A binder for this site has two kinds of surface to satisfy. Helices and an adjoining loop present aromatic rings and small side chains that call for close packing, while a polar, acidic loop needs partners to replace the water it gives up. The target is a CdiI immunity protein domain-containing protein from Streptomyces, and the binder is a nanobody, numbered sequentially along its chain. All structures and binding effects here are computed predictions, not experimental findings.

Target sequence: MNKQLETFIQTYLNLEQAYDTSGYLRPTLMAFDESYVQQVREGLSQVLAERSLSVEDYERLSDIEFPENESLYDYLQSMYAYLFEDRPAQPAPPE

Starting nanobody: DVQLQASGGGSVQAGGSLRLSCVASQNISDFIVTGWYRQVPGSQRERVALILRDYIHYAGSVEGRFTISRDNAKNSIYLQMNNLKPEDSAVYYCRADGPVAYWGQGTQVTVSS

A model of the two together, with the target as the first chain:
């Protein structure tokens, strides 16, 4: 997993940030320079394709516990769509 | 290394006002997002207000009562809090972030009925 995606999860998708789904996450990411944005996109694409991020590793980065691998990847797929594919609503992590 | 120092907290009666200040050790314009959070003991920190470039967002519970502002020349962020309510009582933290986040130490706001 590339450093930009790792840092993005730690800073913006952590326990304190991710449950606020008011819609400021996409504008926040797009305020970064294009190189950073492309690295986050590529990193998330790779994680989704390879399913290389475990529930344990995600909890270590975000402090959010996902109950199972499928719920994590459903969330990350929805996050990719929100950030990069113009889906209108930011996904929320499990309660 | 970035240092943020928040101040301006205190005790006030309901309906009163306070102005919080947060001074950064480096140029505040270098950050992507700047804002204020608050925390009641035993709860996680919640976002109160943020500035993203020219965009300003407020939590619904404070909209119309609080105003965030930024003074780049003074490397400072402010939170003007009007018509304060007991439920606004918390430790208020400033935050500035880009790829990583930096937090102030916090300043206590106590609103009595």
């Amino acid at each position: 997993m590339n450093k930009q995606l790792e840092t993005f999860i730690q800073t913006y998708l952590n326990l304190e940030q991710a449950y606020d789904t008011s819609g400021y996450l996409r504008p926040t990411l797009m305020a970064f320079d294009e190189s950073y944005v492309q690295q986050v996109r590529e990193g998330l694409s790779q994680v989704l394709a390879e399913r290389s991020l475990s529930v344990e590793d995600y909890e270590r980065l975000s402090d959010i516990e996902f109950p199972e691998n499928e719920s994590l990847y459903d969330y990350l797929q929805s996050m990719y769509a929100y950030l990069f594919e113009d889906r209108p609503a930011q996904p929320a992590p499990p309660e | 290394d970035v240092q943020l120092q928040a101040s301006g907290g205190g005790s006030v009666q309901a309906g009163g006002s306070l102005r919080l200040s947060c001074v950064a050790s480096q140029n505040i314009s270098d950050f992507i997002v700047t804002g204020w959070y608050r925390q009641v003991p035993g709860s996680q920190r919640e976002r109160v207000a943020l500035i993203l470039r020219d965009y300003i967002h407020y939590a619904g519970s404070v909209e119309g009562r609080f105003t965030i502002s930024r003074d780049n020349a003074k490397n400072s962020i402010y939170l003007q809090m009007n018509n304060l309510k007991p439920e606004d009582s918390a430790v208020y933290y400033c935050r500035a972030d880009g790829p990583v986040a930096y937090w102030g130490q916090g300043t206590q706001v106590t609103v009595s009925s």

At the outset, the binder's framework meets the polar loop: Tyr37 hydrogen-bonds to the target's Gln17, and Arg45 and Arg47 form salt bridges with its Glu16 and Asp20. The binder's three CDR loops cover the helical surface. Each mutant is made from the running best, initially this starting design, and is compared with it.

We begin with Val33 to Tyr in CDR1, where the valine only grazes the target's Thr28. The prediction is a large impairment. No reliable binding pose emerges, so there are no new contacts to read, but a phenol ring may need more room than this position offers.

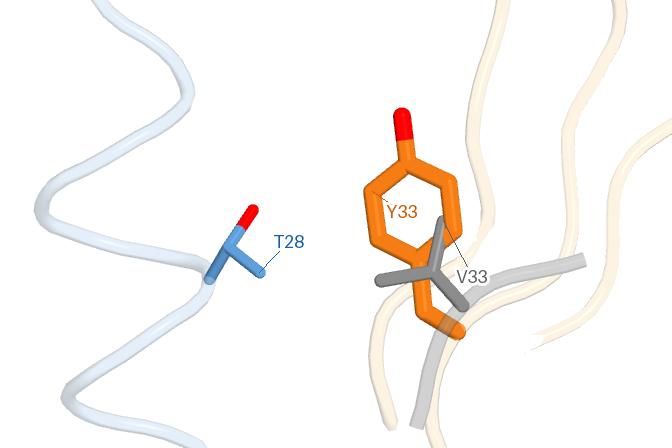
Val33 to Tyr beside the target's Thr28, with the old side chain gray, the new one orange and target residues blue. These views use one predicted model apiece and draw its polar contacts as dashes; only those that persist from model to model count as bonds in the text.

Next is Pro99 to Ser in CDR3. The proline rests on the target's Phe32, and its backbone hydrogen-bonds to Thr11. Predicted affinity is much lower, and the mutant has no dependable pose. Serine gives up both a nonpolar ring and a restraint on the backbone, and either could matter.

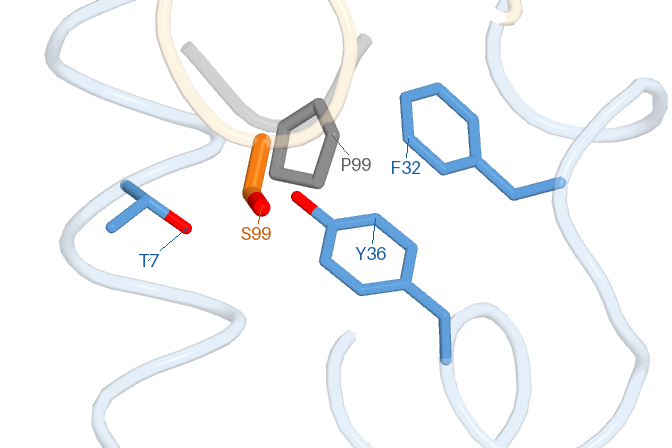
Pro99 to Ser, with the target's Thr7, Phe32 and Tyr36.

Now combine Ile32 to Val with Asp97 to Tyr. The binder's Ile32 lies against the target's Ala31 and Phe32, and its Asp97 against the target's Tyr12. With both installed, the binder is expected to be far inferior. Its placement is uncertain, and we cannot divide the blame between trimming one side chain and enlarging the other.

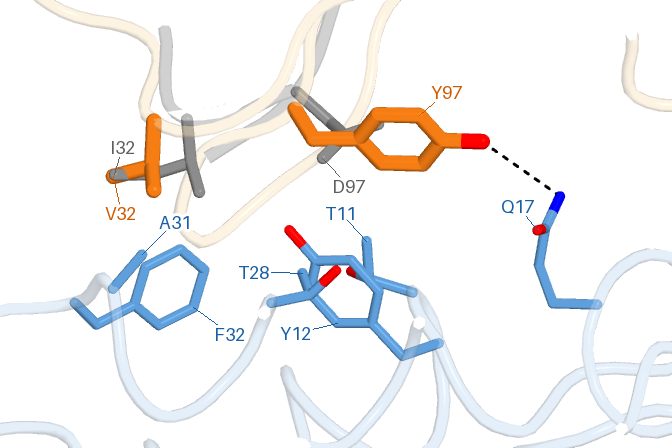
Ile32 to Val and Asp97 to Tyr, with the target's Thr11, Tyr12, Gln17, Thr28, Ala31 and Phe32.

Another mutant pairs Tyr55 to Arg with Arg95 to Gly. The tyrosine contacts the target's Tyr24, and the arginine hydrogen-bonds to the backbone of its Thr11. A large impairment is probable, with no trustworthy pose. Losing an aromatic contact could be responsible, as could loosening the base of CDR3 with glycine.

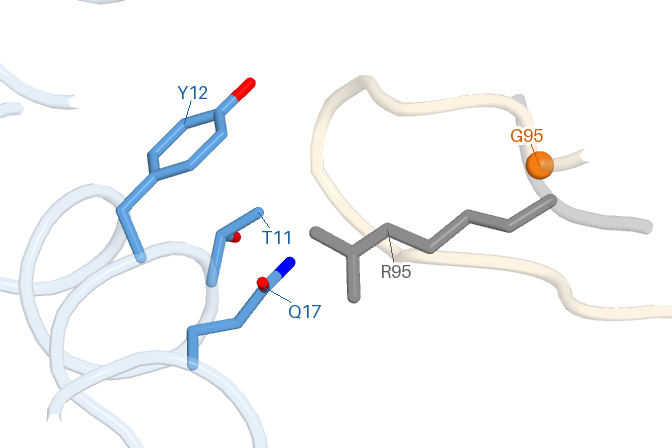
Arg95 to Gly, with the target's Thr11, Tyr12 and Gln17.

Asp97 to Glu alters the side chain lying against the target's Tyr12 by one methylene. Predicted affinity is lower, and the complex is not confidently placed. Since the charge is unchanged, the likely issue is reach or shape.

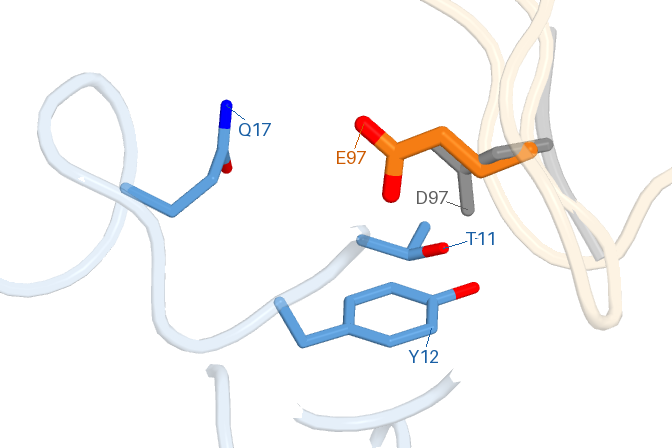
Asp97 to Glu, with the target's Thr11, Tyr12 and Gln17.

Consider Arg53 to Leu together with Pro99 to Asp. The arginine touches the target's Ala31 and hydrogen-bonds to its backbone, while the proline meets its Phe32 and Thr11. This should be a far poorer binder, and no convincing pose is found. Leucine's side chain cannot donate a hydrogen bond, and aspartate replaces a nonpolar ring with a charge, but their effects are not separated.

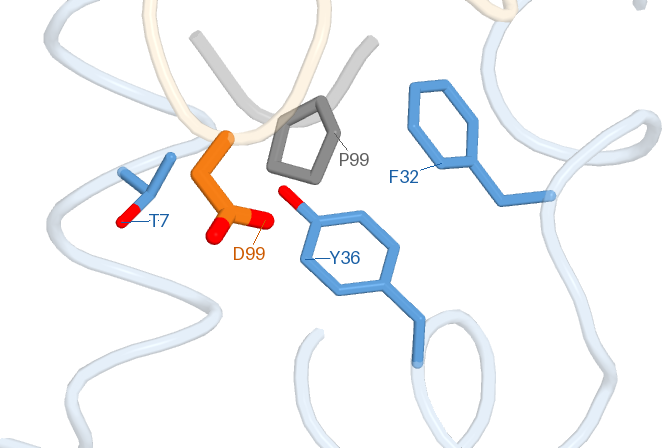
Pro99 to Asp, with the target's Thr7, Phe32 and Tyr36.

Val100 to Tyr changes a CDR3 residue that sits against the target's Thr7. The prediction is an impairment. Tyrosine still touches Thr7 and finds no new partner, so the contacts do not explain the loss, although the extra bulk may suit the loop poorly.

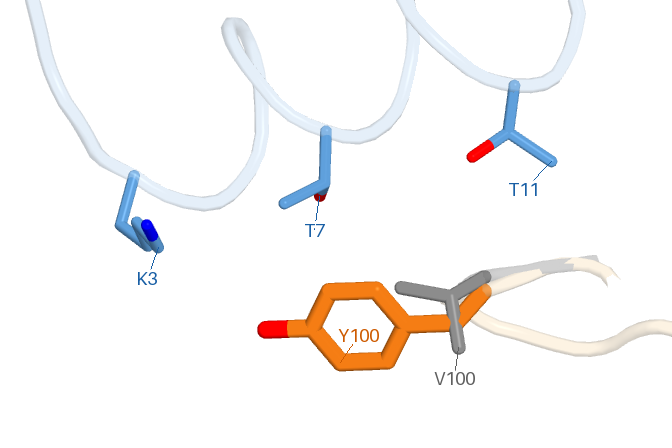
Val100 to Tyr, with the target's Lys3, Thr7 and Thr11.

Take Leu52 to Trp with Ala101 to His. The leucine, in CDR2, covers the target's Pro27 and Thr28, and the alanine just brushes its Thr11. Computed affinity falls sharply, and the pose is unresolved. Both substitutions add bulk, so crowding at either position is plausible.

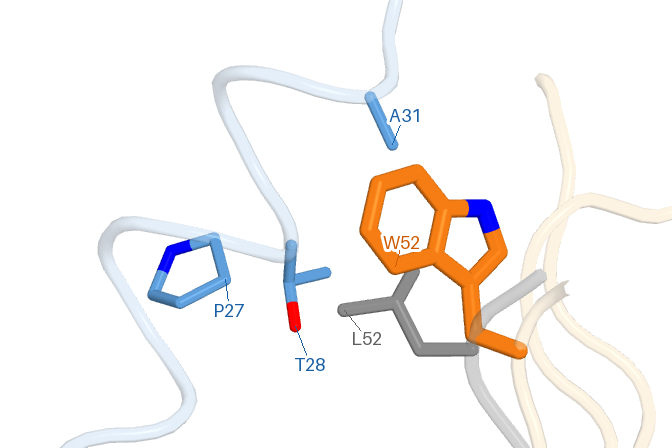
Leu52 to Trp, laid onto the earlier design's pose, with the target's Pro27, Thr28 and Ala31.

Ile32 to Pro returns to the CDR1 residue that meets the target's Ala31 and Phe32. With proline installed, the binder is predicted to be far superior, and it becomes the running best. Proline keeps both contacts. The binder's Val33 now reaches the target's Phe32, Tyr55 reaches its Pro27, and His57 hydrogen-bonds to its Ser22, while Arg95 and Gly98 lose their hydrogen bonds to its Thr11 and Tyr12. Proline restricts backbone rotation, so it may hold CDR1 in a shape that seats the whole binder better.

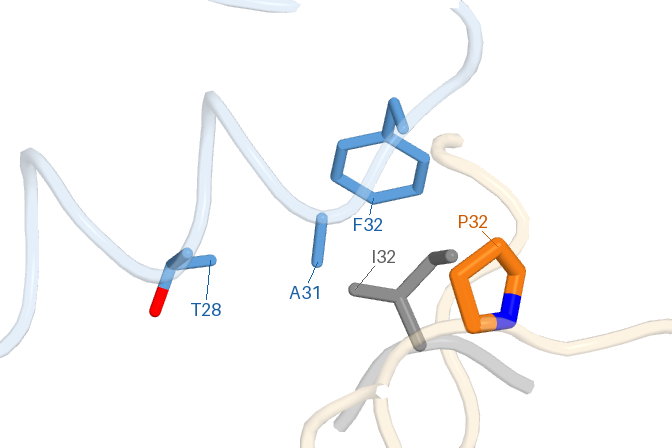
Ile32 to Pro, with the target's Thr28, Ala31 and Phe32.

Leu52 to Ile moves the branch point of the side chain over the target's Pro27 and Thr28. This is a probable improvement, and it is carried forward alongside Pro32. Isoleucine retains both partners, and the binder's Asp97 gains contact with the target's Phe32, although Pro99 loses its contact with the target's Thr7 and its hydrogen bond to Thr11. Branching nearer the backbone may give a better fit at the same volume.

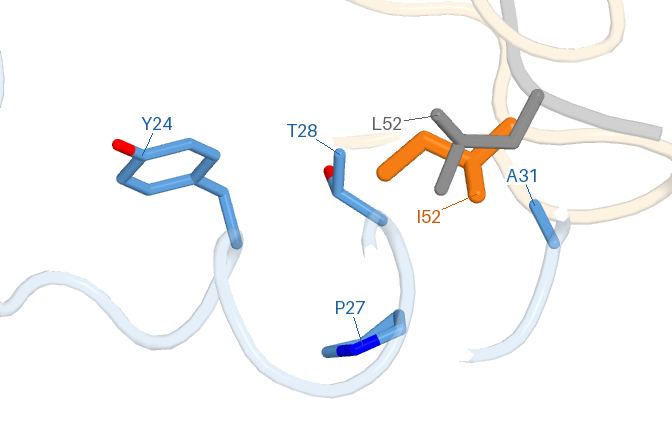
Leu52 to Ile, with the target's Tyr24, Pro27, Thr28 and Ala31.

Gly98 to Glu adds a side chain where CDR3 only skims the target's Phe32. Predicted affinity is similar, and the running best keeps its glycine. Glutamate makes equally little contact, which suggests that it stays largely in water.

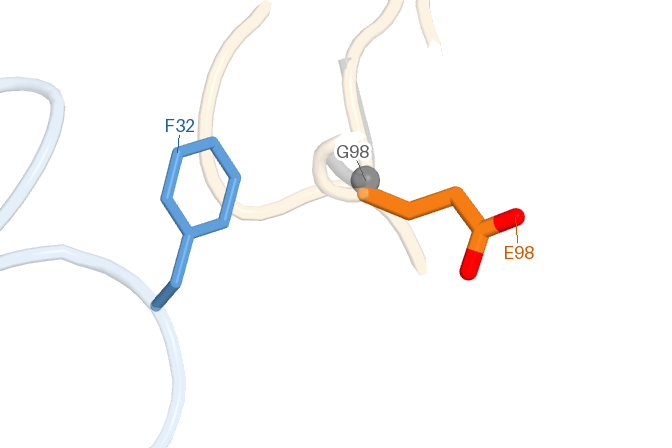
Gly98 to Glu, with the target's Phe32.

Asp97 to Lys reverses the charge of a residue that now hydrogen-bonds to the target's Tyr12 and nestles against both that ring and Phe32. The expected result is a far inferior binder, with no reliable pose. Lysine cannot accept a hydrogen bond and, like glutamate, may be too long here.

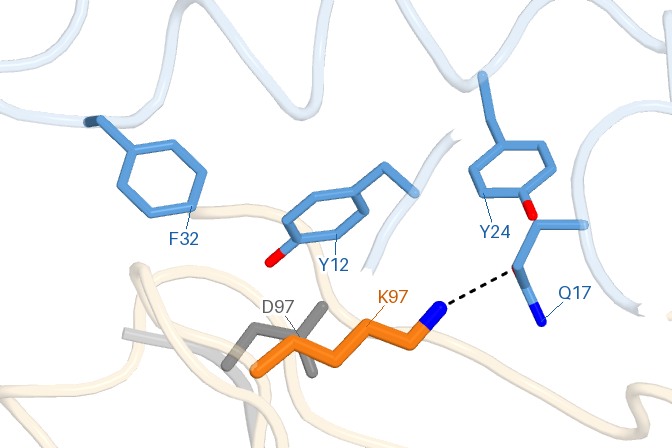
Asp97 to Lys, with the target's Tyr12, Gln17, Tyr24 and Phe32.

Arg95 to Tyr replaces a side chain now only lightly touching the target's Thr11, Tyr12 and Gln17. The prediction is a large impairment. Tyrosine does hydrogen-bond to the target's Tyr12, and the binder's Tyr37 gains packing against Gln17, but Leu50 leaves the target's Tyr24. Note that a new hydrogen bond need not bring a net gain. Arginine may supply useful charge near the acidic loop, or support CDR3.

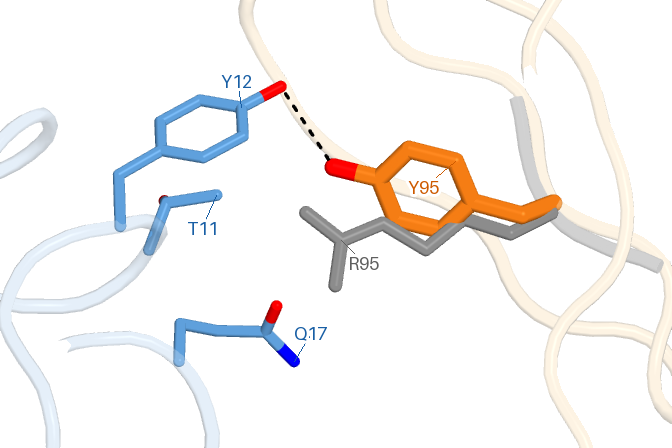
Arg95 to Tyr, with the target's Thr11, Tyr12 and Gln17.

Now pair His57 to Leu with Val100 to Pro. The histidine hydrogen-bonds to the target's Ser22 and contacts both it and Tyr24, while the valine by now scarcely reaches its Thr7. Predicted affinity is higher, and both substitutions join the running best. Leucine keeps only the Tyr24 contact, proline grazes Thr7 and Thr11, and the binder's Ile52 lets go of the target's Thr28. A nonpolar partner for Tyr24 or a stiffer CDR3 could explain the gain, but neither substitution is tested alone.

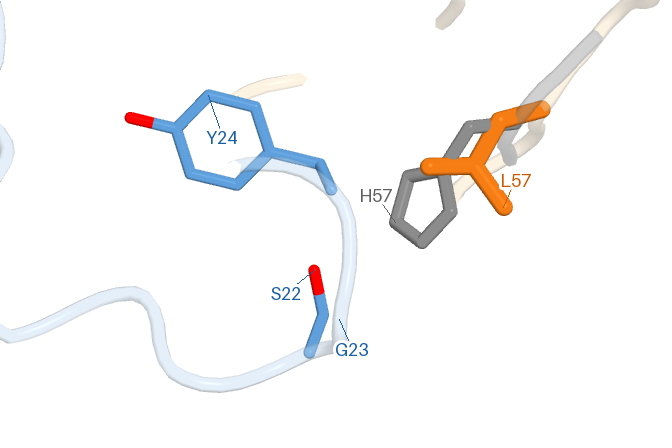
His57 to Leu, with the target's Ser22, Gly23 and Tyr24.

Asp97 to Ala removes the carboxylate from a residue that hydrogen-bonds to the target's Tyr12 and also touches its Phe32. The binder is expected to be inferior. Alanine keeps Phe32 but loses Tyr12, and the binder's Arg47 slips off the target's Tyr24. New contacts from Tyr37, Gln44 and Arg95 to the target's Gln17, Leu15 and Thr11, respectively, apparently do not compensate. With longer and shorter replacements both faring worse, this position seems to need aspartate's particular reach and polarity.

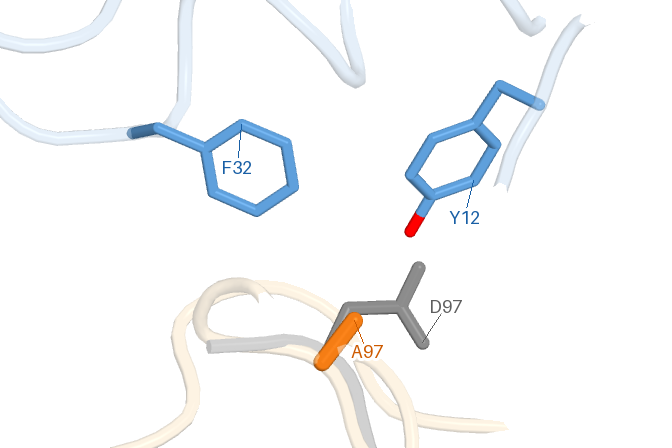
Asp97 to Ala, with the target's Tyr12 and Phe32.

Ile52 to Phe comes with Pro100 to Tyr. The isoleucine rests on the target's Pro27, and the proline lies just within reach of its Thr7 and Thr11. A large impairment is predicted. Phenylalanine covers Pro27 and Thr28, tyrosine meets Thr7, and the backbone of Gly98 again hydrogen-bonds to the target's Tyr12. However, the binder's Val33 loses the target's Phe32, and Gln44 and Arg45 lose packing and a backbone hydrogen bond, respectively, with its Glu16. Either ring, or both, may shift the binder on the site.

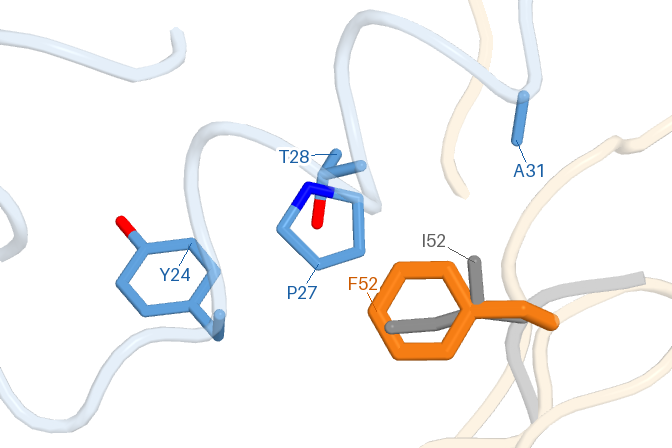
Ile52 to Phe, with the target's Tyr24, Pro27, Thr28 and Ala31.

The best design overall carries Ile32 to Pro, Leu52 to Ile, His57 to Leu and Val100 to Pro. It is predicted to bind far better than the starting nanobody, and its interface is modelled with confidence.

Final nanobody: DVQLQASGGGSVQAGGSLRLSCVASQNISDFPVTGWYRQVPGSQRERVALIIRDYILYAGSVEGRFTISRDNAKNSIYLQMNNLKPEDSAVYYCRADGPPAYWGQGTQVTVSS

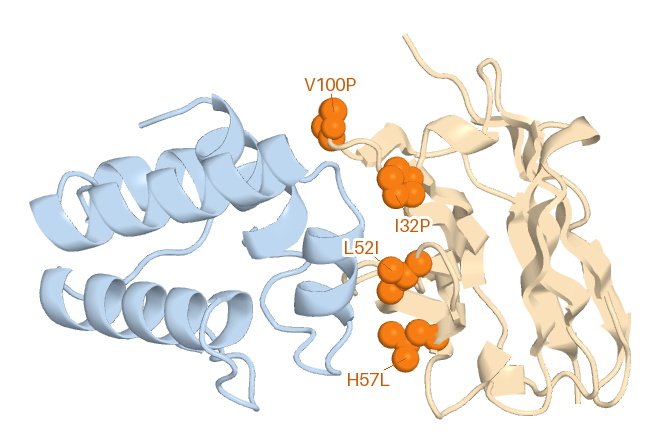
The final complex, with the target pale blue, the binder pale orange and the side chains that differ from the start as orange spheres.

What does this target want from a binder? The predictions favor compact nonpolar side chains over its helical surface: binder Pro32, Val33 and Pro99 around the target's Phe32, and Ile52 on its Pro27. Leu50 and Leu57 cover the target's Tyr24, though the evidence for Leu57 is shared with Pro100. They also favor a short hydrogen-bond acceptor, Asp97, facing the target's Tyr12, and keeping the binder's Arg95 despite its sparse contacts.

The best design retains the binder's Arg53 against the backbone of the target's Ala31, and Tyr55 beside its Pro27, though neither is varied alone. Framework Tyr37, Arg45 and Arg47, never substituted, supply the hydrogen bond and positive charges for the target's Gln17, Glu16 and Asp20. The predictions argue against polar replacements for binder Pro99, a change of length at 97, and tyrosine at 33, 95 or 100. Large rings at 52 are also suspect, although they appear only alongside other substitutions.